The starting design is a 75-residue, three-helix minibinder set against a MIP18 family-like domain-containing protein from Sphingomonadales.

Target: MHDLEGLIRRELDTIKDPCSIASGVPLGLDEMGLIDRIDIVGAAVTVYLRLTSPFCHMIGFFHVEAARLLGAIDGIETVQVIADNGLDWTPSLISAKAQRLRSERILAMADGLSEPA

Starting design: PPPSRREYYYQRLHAAANLLYDLEEIKDRRGRVSRRAVDRVAAEFRRLRREDPDLRELASEAEAFLERFLDRINN

A model of the two together, with the target as the first chain:
């Protein structure tokens, strides 16, 4: 398979972050900038996640979903998910689509939070 | 089922972190953001050490996150 990492990344993006910052619009792991790196060694895949904060306890959910999705791909026998400390993610890492959706929500909310001129 | 005390604080801190990111975006787009709003959300990250001394590791993580955020927003 010429672009196995691309396939893996697309499958992982179907896993929606239940704590998504885009209200009312679930965003996948790739659109949210949570995928730091994907290592493929033979039939073993390791997914390194960059969490939005140290307080996300969803790593178990992400691991179960990733194992289910990636385990269905021919040539993948093992799947490991490793999360970071939640200190390196910033909103600049989300996709352009997600940036647009977030900005629309923020602008609607900011009319009530802006300081007077 | 109700969350454990540790899980409850995780949920509160995660929500507070998302609010800080929203305030950062407002500051980036409007040039300023309410100091009262930032202080109110920041307080969530400092309260845990007083409210539950048995969770001091989590309190330290919360304070580290807040410090890193404040350093970034203040450039």

Every structure and outcome here reflects a computed view of the interface, and none is a laboratory measurement.

The binder surrounds target Phe55, a loop residue, with Tyr10 and Leu13 from helix 1, Phe45 from helix 2, and Leu58, Ala62 and Phe65 from helix 3. Farther along, helix 1 meets a target helix, where binder Asp22 and Glu25 form salt bridges with target Arg102. Each trial mutates the incumbent, the best design so far.

## Trial 1: F65V

What is the verdict on F65V? Unfavourable, with much weaker predicted binding. In helix 3, binder Phe65 rests against target Ser53, Pro54, Phe55 and Leu87. With valine, no reliable complex emerges, probably because the short, branched side chain cannot span these loops.

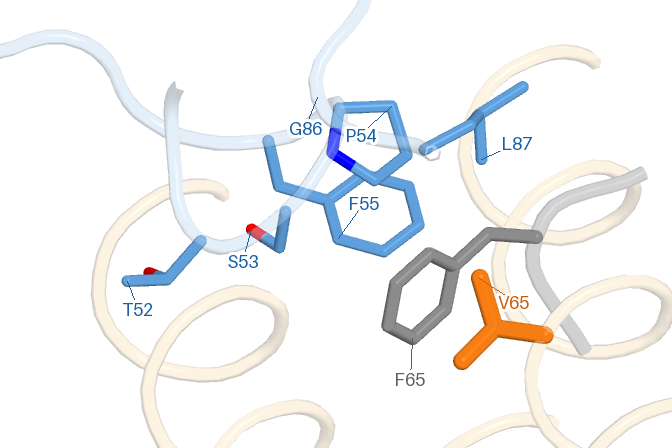
F65V near target Pro54, Phe55 and Leu87, with the old side chain gray, the new one orange and target residues blue. The close-ups each come from a single predicted structure, whose polar contacts are dashed; only those that persist from model to model count as bonds in the text.

## Trial 2: Y21N

Will Y21N let the binder engage the target more strongly in the prediction? Yes, far more strongly. In helix 1, binder Tyr21 hydrogen-bonds to the target's Thr52 backbone and touches Thr52, Trp89 and Pro91. Asparagine keeps the bond and the Trp89 contact, while binder His14 and Ala17 gain contact with target Phe55. The smaller side chain may let the helix settle better. Y21N is carried forward.

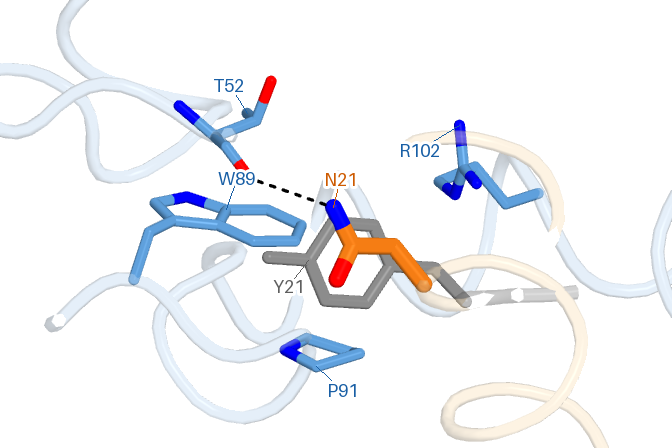
Y21N beside target Thr52, Trp89 and Pro91.

## Trial 3: R68Y

Is the target predicted to be bound less tightly after R68Y? No, more tightly. Binder Arg68, in helix 3, touches target Leu87, hydrogen-bonds to its backbone and forms a salt bridge with target Asp88. Tyrosine gives up the bridge but keeps both Leu87 interactions, so its ring may suit that nonpolar neighbour better. Elsewhere, binder Glu7 gains a hydrogen bond to target His57. R68Y joins Y21N in the incumbent.

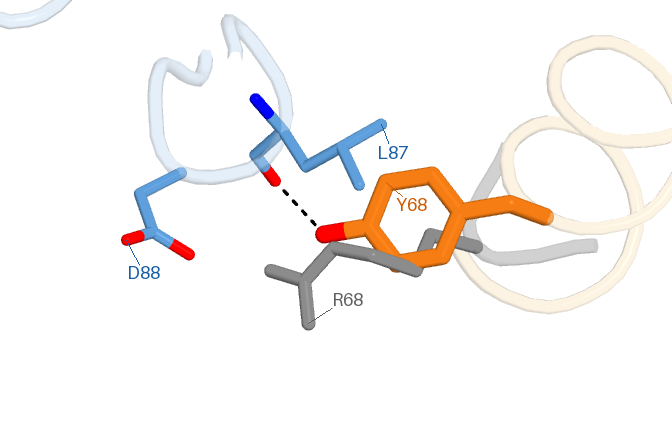
R68Y beside target Leu87 and Asp88.

## Trial 4: Y10R

Is the Y10R variant expected to bind less or more avidly than the incumbent? Much less avidly. Binder Tyr10, in helix 1, lies against target Phe55 and His57. Arginine still touches Phe55 and adds hydrogen bonds to the target backbone at Pro54 and Phe55, but both it and binder Glu7 lose His57. The new bonds apparently cannot replace the ring's packing.

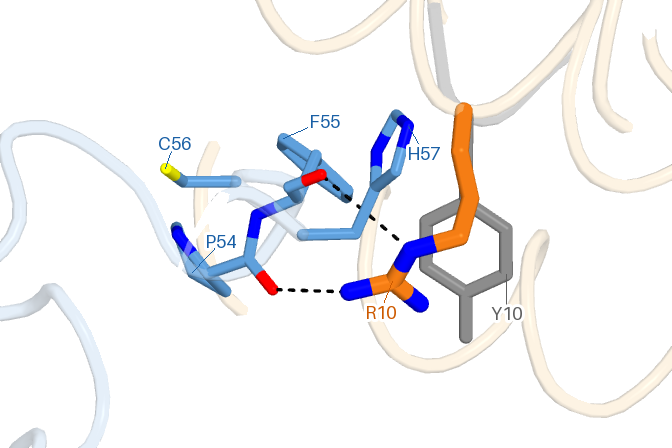
Y10R beside target Pro54, Phe55 and His57.

## Trial 5: E61A

Which better describes the modelled E61A variant, a stronger binder than the incumbent or a weaker one? A far weaker one. Binder Glu61, in helix 3, only grazes target Phe55, yet the alanine variant cannot be placed with confidence. The contacts do not explain this.

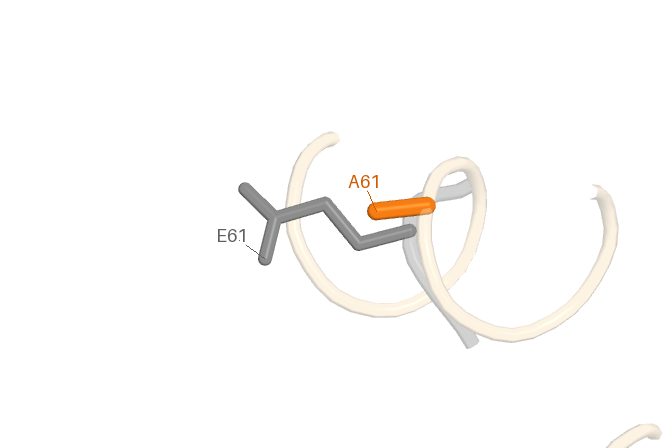
E61A laid onto the incumbent's pose, with no target residue near enough to draw.

## Trial 6: R29L

How does R29L fare? Unfavourably, with weaker predicted binding. Binder Arg29, in helix 1, hydrogen-bonds to the target's Gln99 backbone and touches Ser103. Leucine nestles against target Ser103, Ile106 and Leu107, but its side chain cannot form the bond, which seems to matter more than the added nonpolar contact.

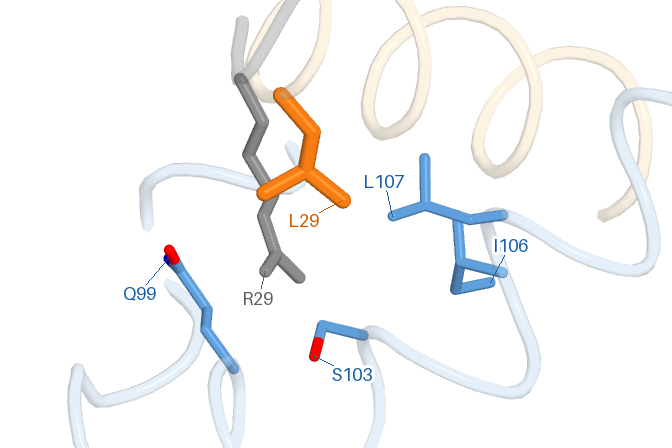
R29L beside target Gln99, Ser103, Ile106 and Leu107.

## Trial 7: R36K

Will R36K strengthen the binder's predicted hold on the target? No, it weakens it greatly. In helix 2, binder Arg36 hydrogen-bonds to the target's Ser114 backbone and rests against Ser114 and Pro116. Lysine keeps the charge but makes no lasting contact, suggesting that this loop needs arginine's flat, hydrogen-bonding guanidinium group.

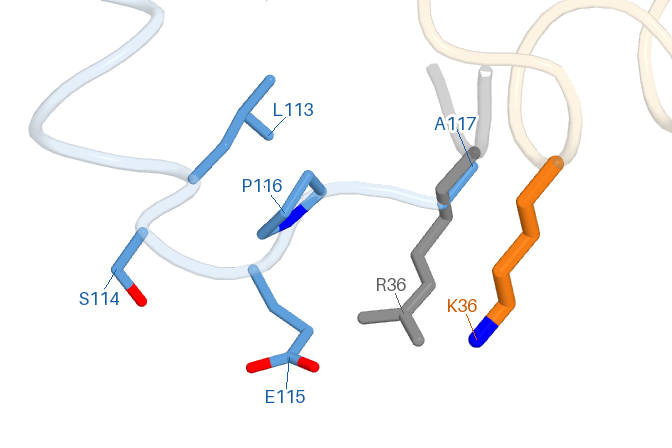
R36K beside target Ser114, Glu115 and Pro116.

## Trial 8: F45Y

Is the target expected to be held less tightly after F45Y? Yes, much less tightly. Either ring at this helix 2 position touches target Phe55, but with tyrosine, binder Glu7 loses its bond to target His57, and binder Leu23 leaves target Met109 and Ala110. The added hydroxyl may fit poorly in the nonpolar cluster and shift the binder.

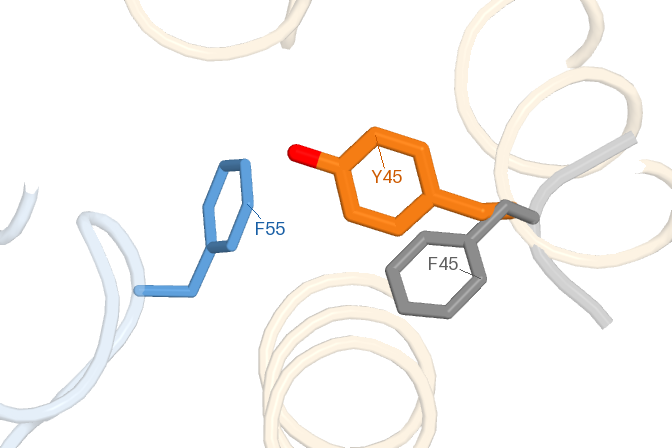
F45Y beside target Phe55.

## Trial 9: R72K

Does the R72K variant bind less or more avidly than the incumbent, as computed? Far less avidly. Binder Arg72, in helix 3, leans on target Thr90, and with lysine no convincing arrangement is found. Arginine's broader tip may matter, though this modest contact hardly explains so large a drop.

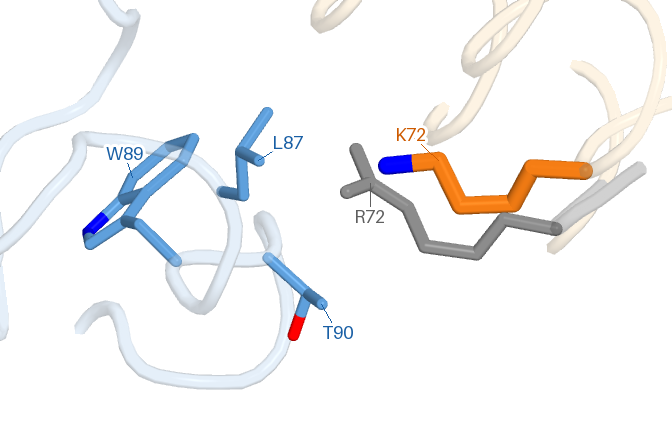
R72K beside target Leu87, Trp89 and Thr90.

## Trial 10: L19Y

Is the L19Y variant predicted to be a stronger binder than the incumbent, or a weaker one? A weaker one. Binder Leu19, in helix 1, touches target Met109, and tyrosine also reaches target Leu113. However, binder Ser34, Arg36 and Arg40 lose hydrogen bonds to target Ser114 and Glu115. The larger ring may nudge that loop away.

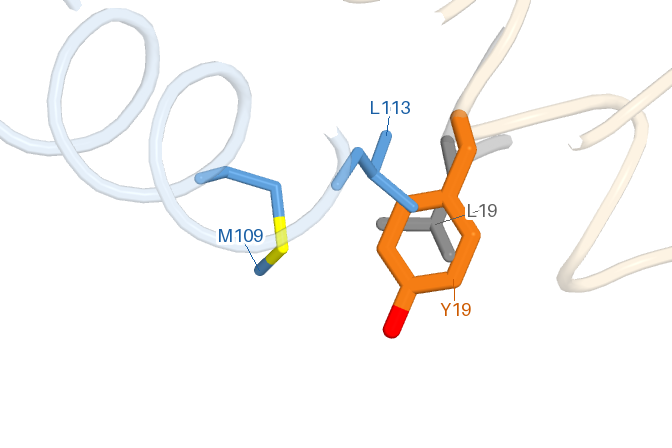
L19Y beside target Met109 and Leu113.

## Trial 11: F65Q

What is the verdict on F65Q? Unfavourable, as predicted binding falls sharply. The incumbent's Phe65 covers target Pro54, Phe55 and Leu87, whereas the glutamine variant has no dependable placement. Together with the valine result, this suggests that the site needs both bulk and a nonpolar surface.

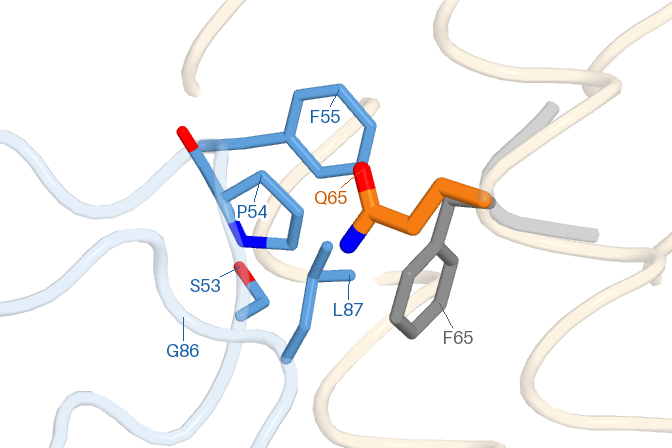
F65Q laid onto the incumbent's pose, near target Pro54, Phe55 and Leu87.

## Trial 12: E57A

Will E57A let the modelled binder engage the target more strongly? No, less strongly. Neither glutamate nor alanine at this helix 3 position keeps in touch with the target. Binder Asp22 gains a salt bridge to target Arg105, while binder Leu23 loses target Met109 and Ala110. The effect is presumably indirect, and the contacts leave its cause unclear.

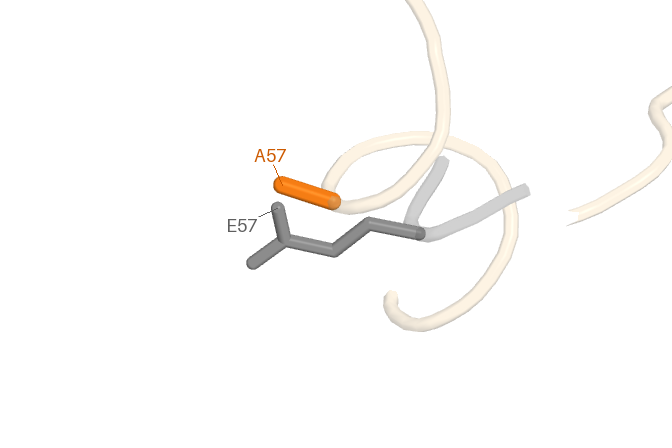
E57A, with no target residue near enough to draw.

## Trial 13: R30L

Is the target predicted to be bound less tightly after R30L? Yes, far less tightly. Binder Arg30, in helix 1, touches target Leu107 and forms a salt bridge with target Asp111. With leucine, the binder's position becomes uncertain. A branched, wholly nonpolar side chain may be a poor match for this partly charged patch.

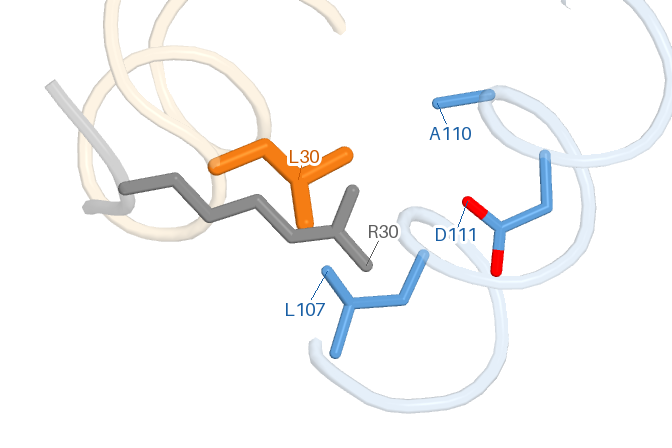
R30L laid onto the incumbent's pose, near target Leu107, Ala110 and Asp111.

## Trial 14: R29H

Should we expect the R29H variant to bind less or more avidly than the incumbent? Much less avidly, by prediction. Binder Arg29 reaches target Ser103 and the Gln99 backbone, while histidine yields no trustworthy complex. Like leucine, it is shorter than arginine, so the position probably calls for a long hydrogen-bond donor.

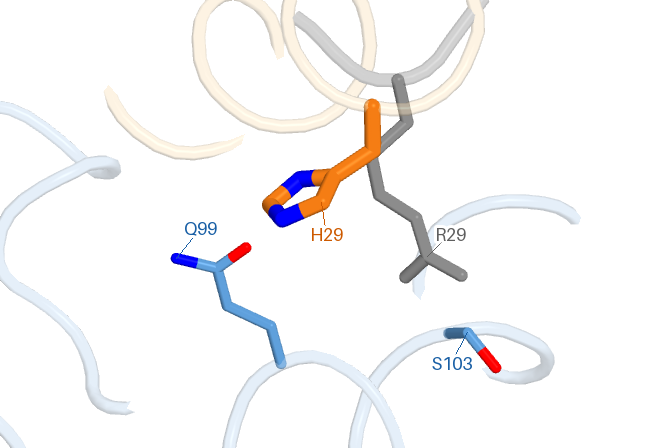
R29H laid onto the incumbent's pose, near target Gln99 and Ser103.

## Trial 15: R40K

Which describes the R40K variant as computed, stronger than the incumbent or weaker? Much weaker. Binder Arg40, in helix 2, lies against target Leu113 and hydrogen-bonds to the backbone of both Leu113 and Glu115. Lysine holds no persistent contact, perhaps because its single amino group cannot bridge the backbone as arginine does.

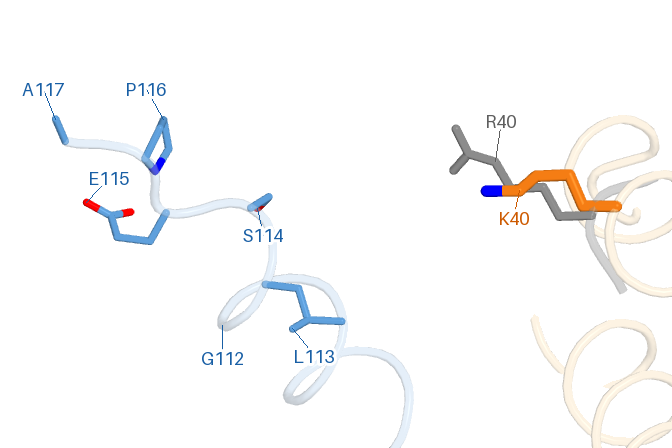
R40K beside target Leu113, Ser114 and Glu115.

## Trial 16: R30Y

How does R30Y turn out? Neutral, with predicted binding about unchanged. Tyrosine trades binder Arg30's contacts with target Leu107 and Asp111 for contact with Ala110, and binder Asp22 gains a salt bridge to target Arg105. The Asp111 bridge thus seems dispensable, and its loss alone cannot explain the leucine result. A long side chain with a polar tip may suffice. The incumbent keeps Arg30.

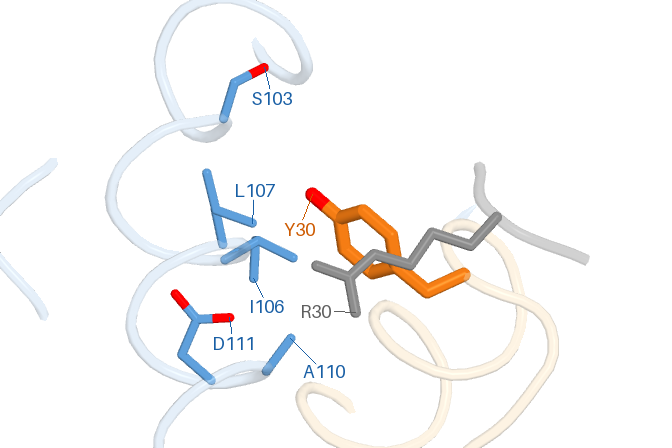
R30Y beside target Leu107, Ala110 and Asp111.

## Trial 17: N21E

Will N21E make the predicted engagement stronger? No, far weaker. Binder Asn21 hydrogen-bonds to the target's Thr52 backbone and touches Trp89, but the glutamate variant finds no credible fit. Tyrosine and asparagine are both neutral and can donate a hydrogen bond, whereas charged glutamate cannot, which may explain the loss.

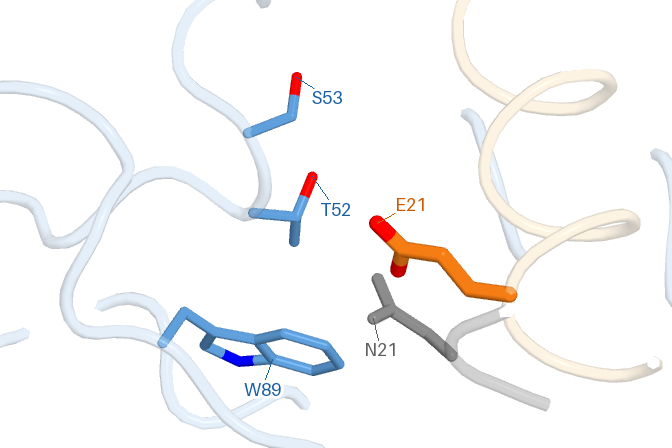
N21E beside target Thr52, Ser53 and Trp89.

## Trial 18: R36A

Is the target expected to be bound less tightly after R36A? Yes, much less tightly. Alanine loses binder Arg36's hydrogen bond to the target's Ser114 backbone and its packing against Ser114 and Pro116. Since lysine also loses these, arginine's reach and bonding geometry appear to matter beyond its charge.

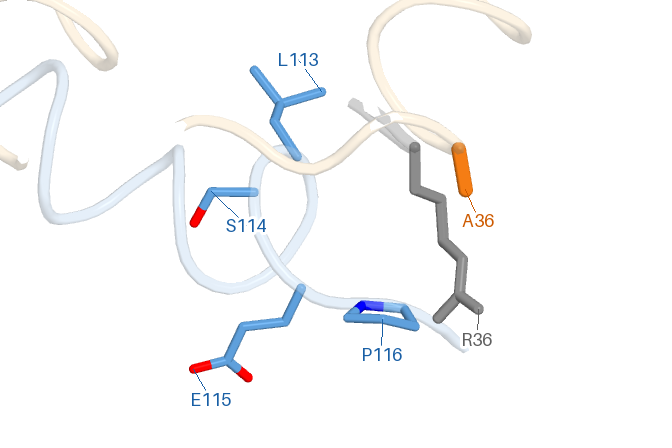
R36A beside target Leu113, Ser114 and Pro116.

## The resulting design

The best design overall is Y21N+R68Y, which has a confidently modelled interface and is predicted to bind far better than the start.

Final design: PPPSRREYYYQRLHAAANLLNDLEEIKDRRGRVSRRAVDRVAAEFRRLRREDPDLRELASEAEAFLEYFLDRINN

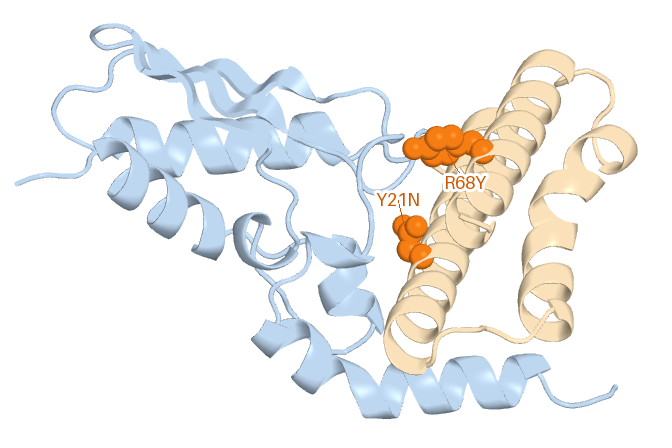
The whole final complex, with the target pale blue, the binder pale orange and the Y21N+R68Y side chains as orange spheres.

## What this target wants

The predictions favour an aromatic and nonpolar enclosure for target Phe55, built from binder Tyr10, Leu13, Phe45, Leu58 and Phe65. Nearby, they favour a small, neutral hydrogen-bond donor, binder Asn21, at the target's Thr52 backbone, and a ring that also hydrogen-bonds, binder Tyr68, at target Leu87.

Along the target helix and the loop after it, they favour arginine at binder positions 29, 36 and 40 to reach the backbone. Binder Arg72 is also preferred to lysine, while position 30 accepts arginine or tyrosine. Binder Asp22 and Glu25 pair with target Arg102, though no trial tests them.

The predictions argue against shrinking binder Phe65, adding polarity at positions 10, 45 or 65, or placing glutamate at 21, tyrosine at 19 or 21, or leucine at 29 or 30. Lysine is a poor substitute for arginine wherever it is tried. Even binder Glu57 and Glu61, with little or no target contact, are better kept than replaced by alanine.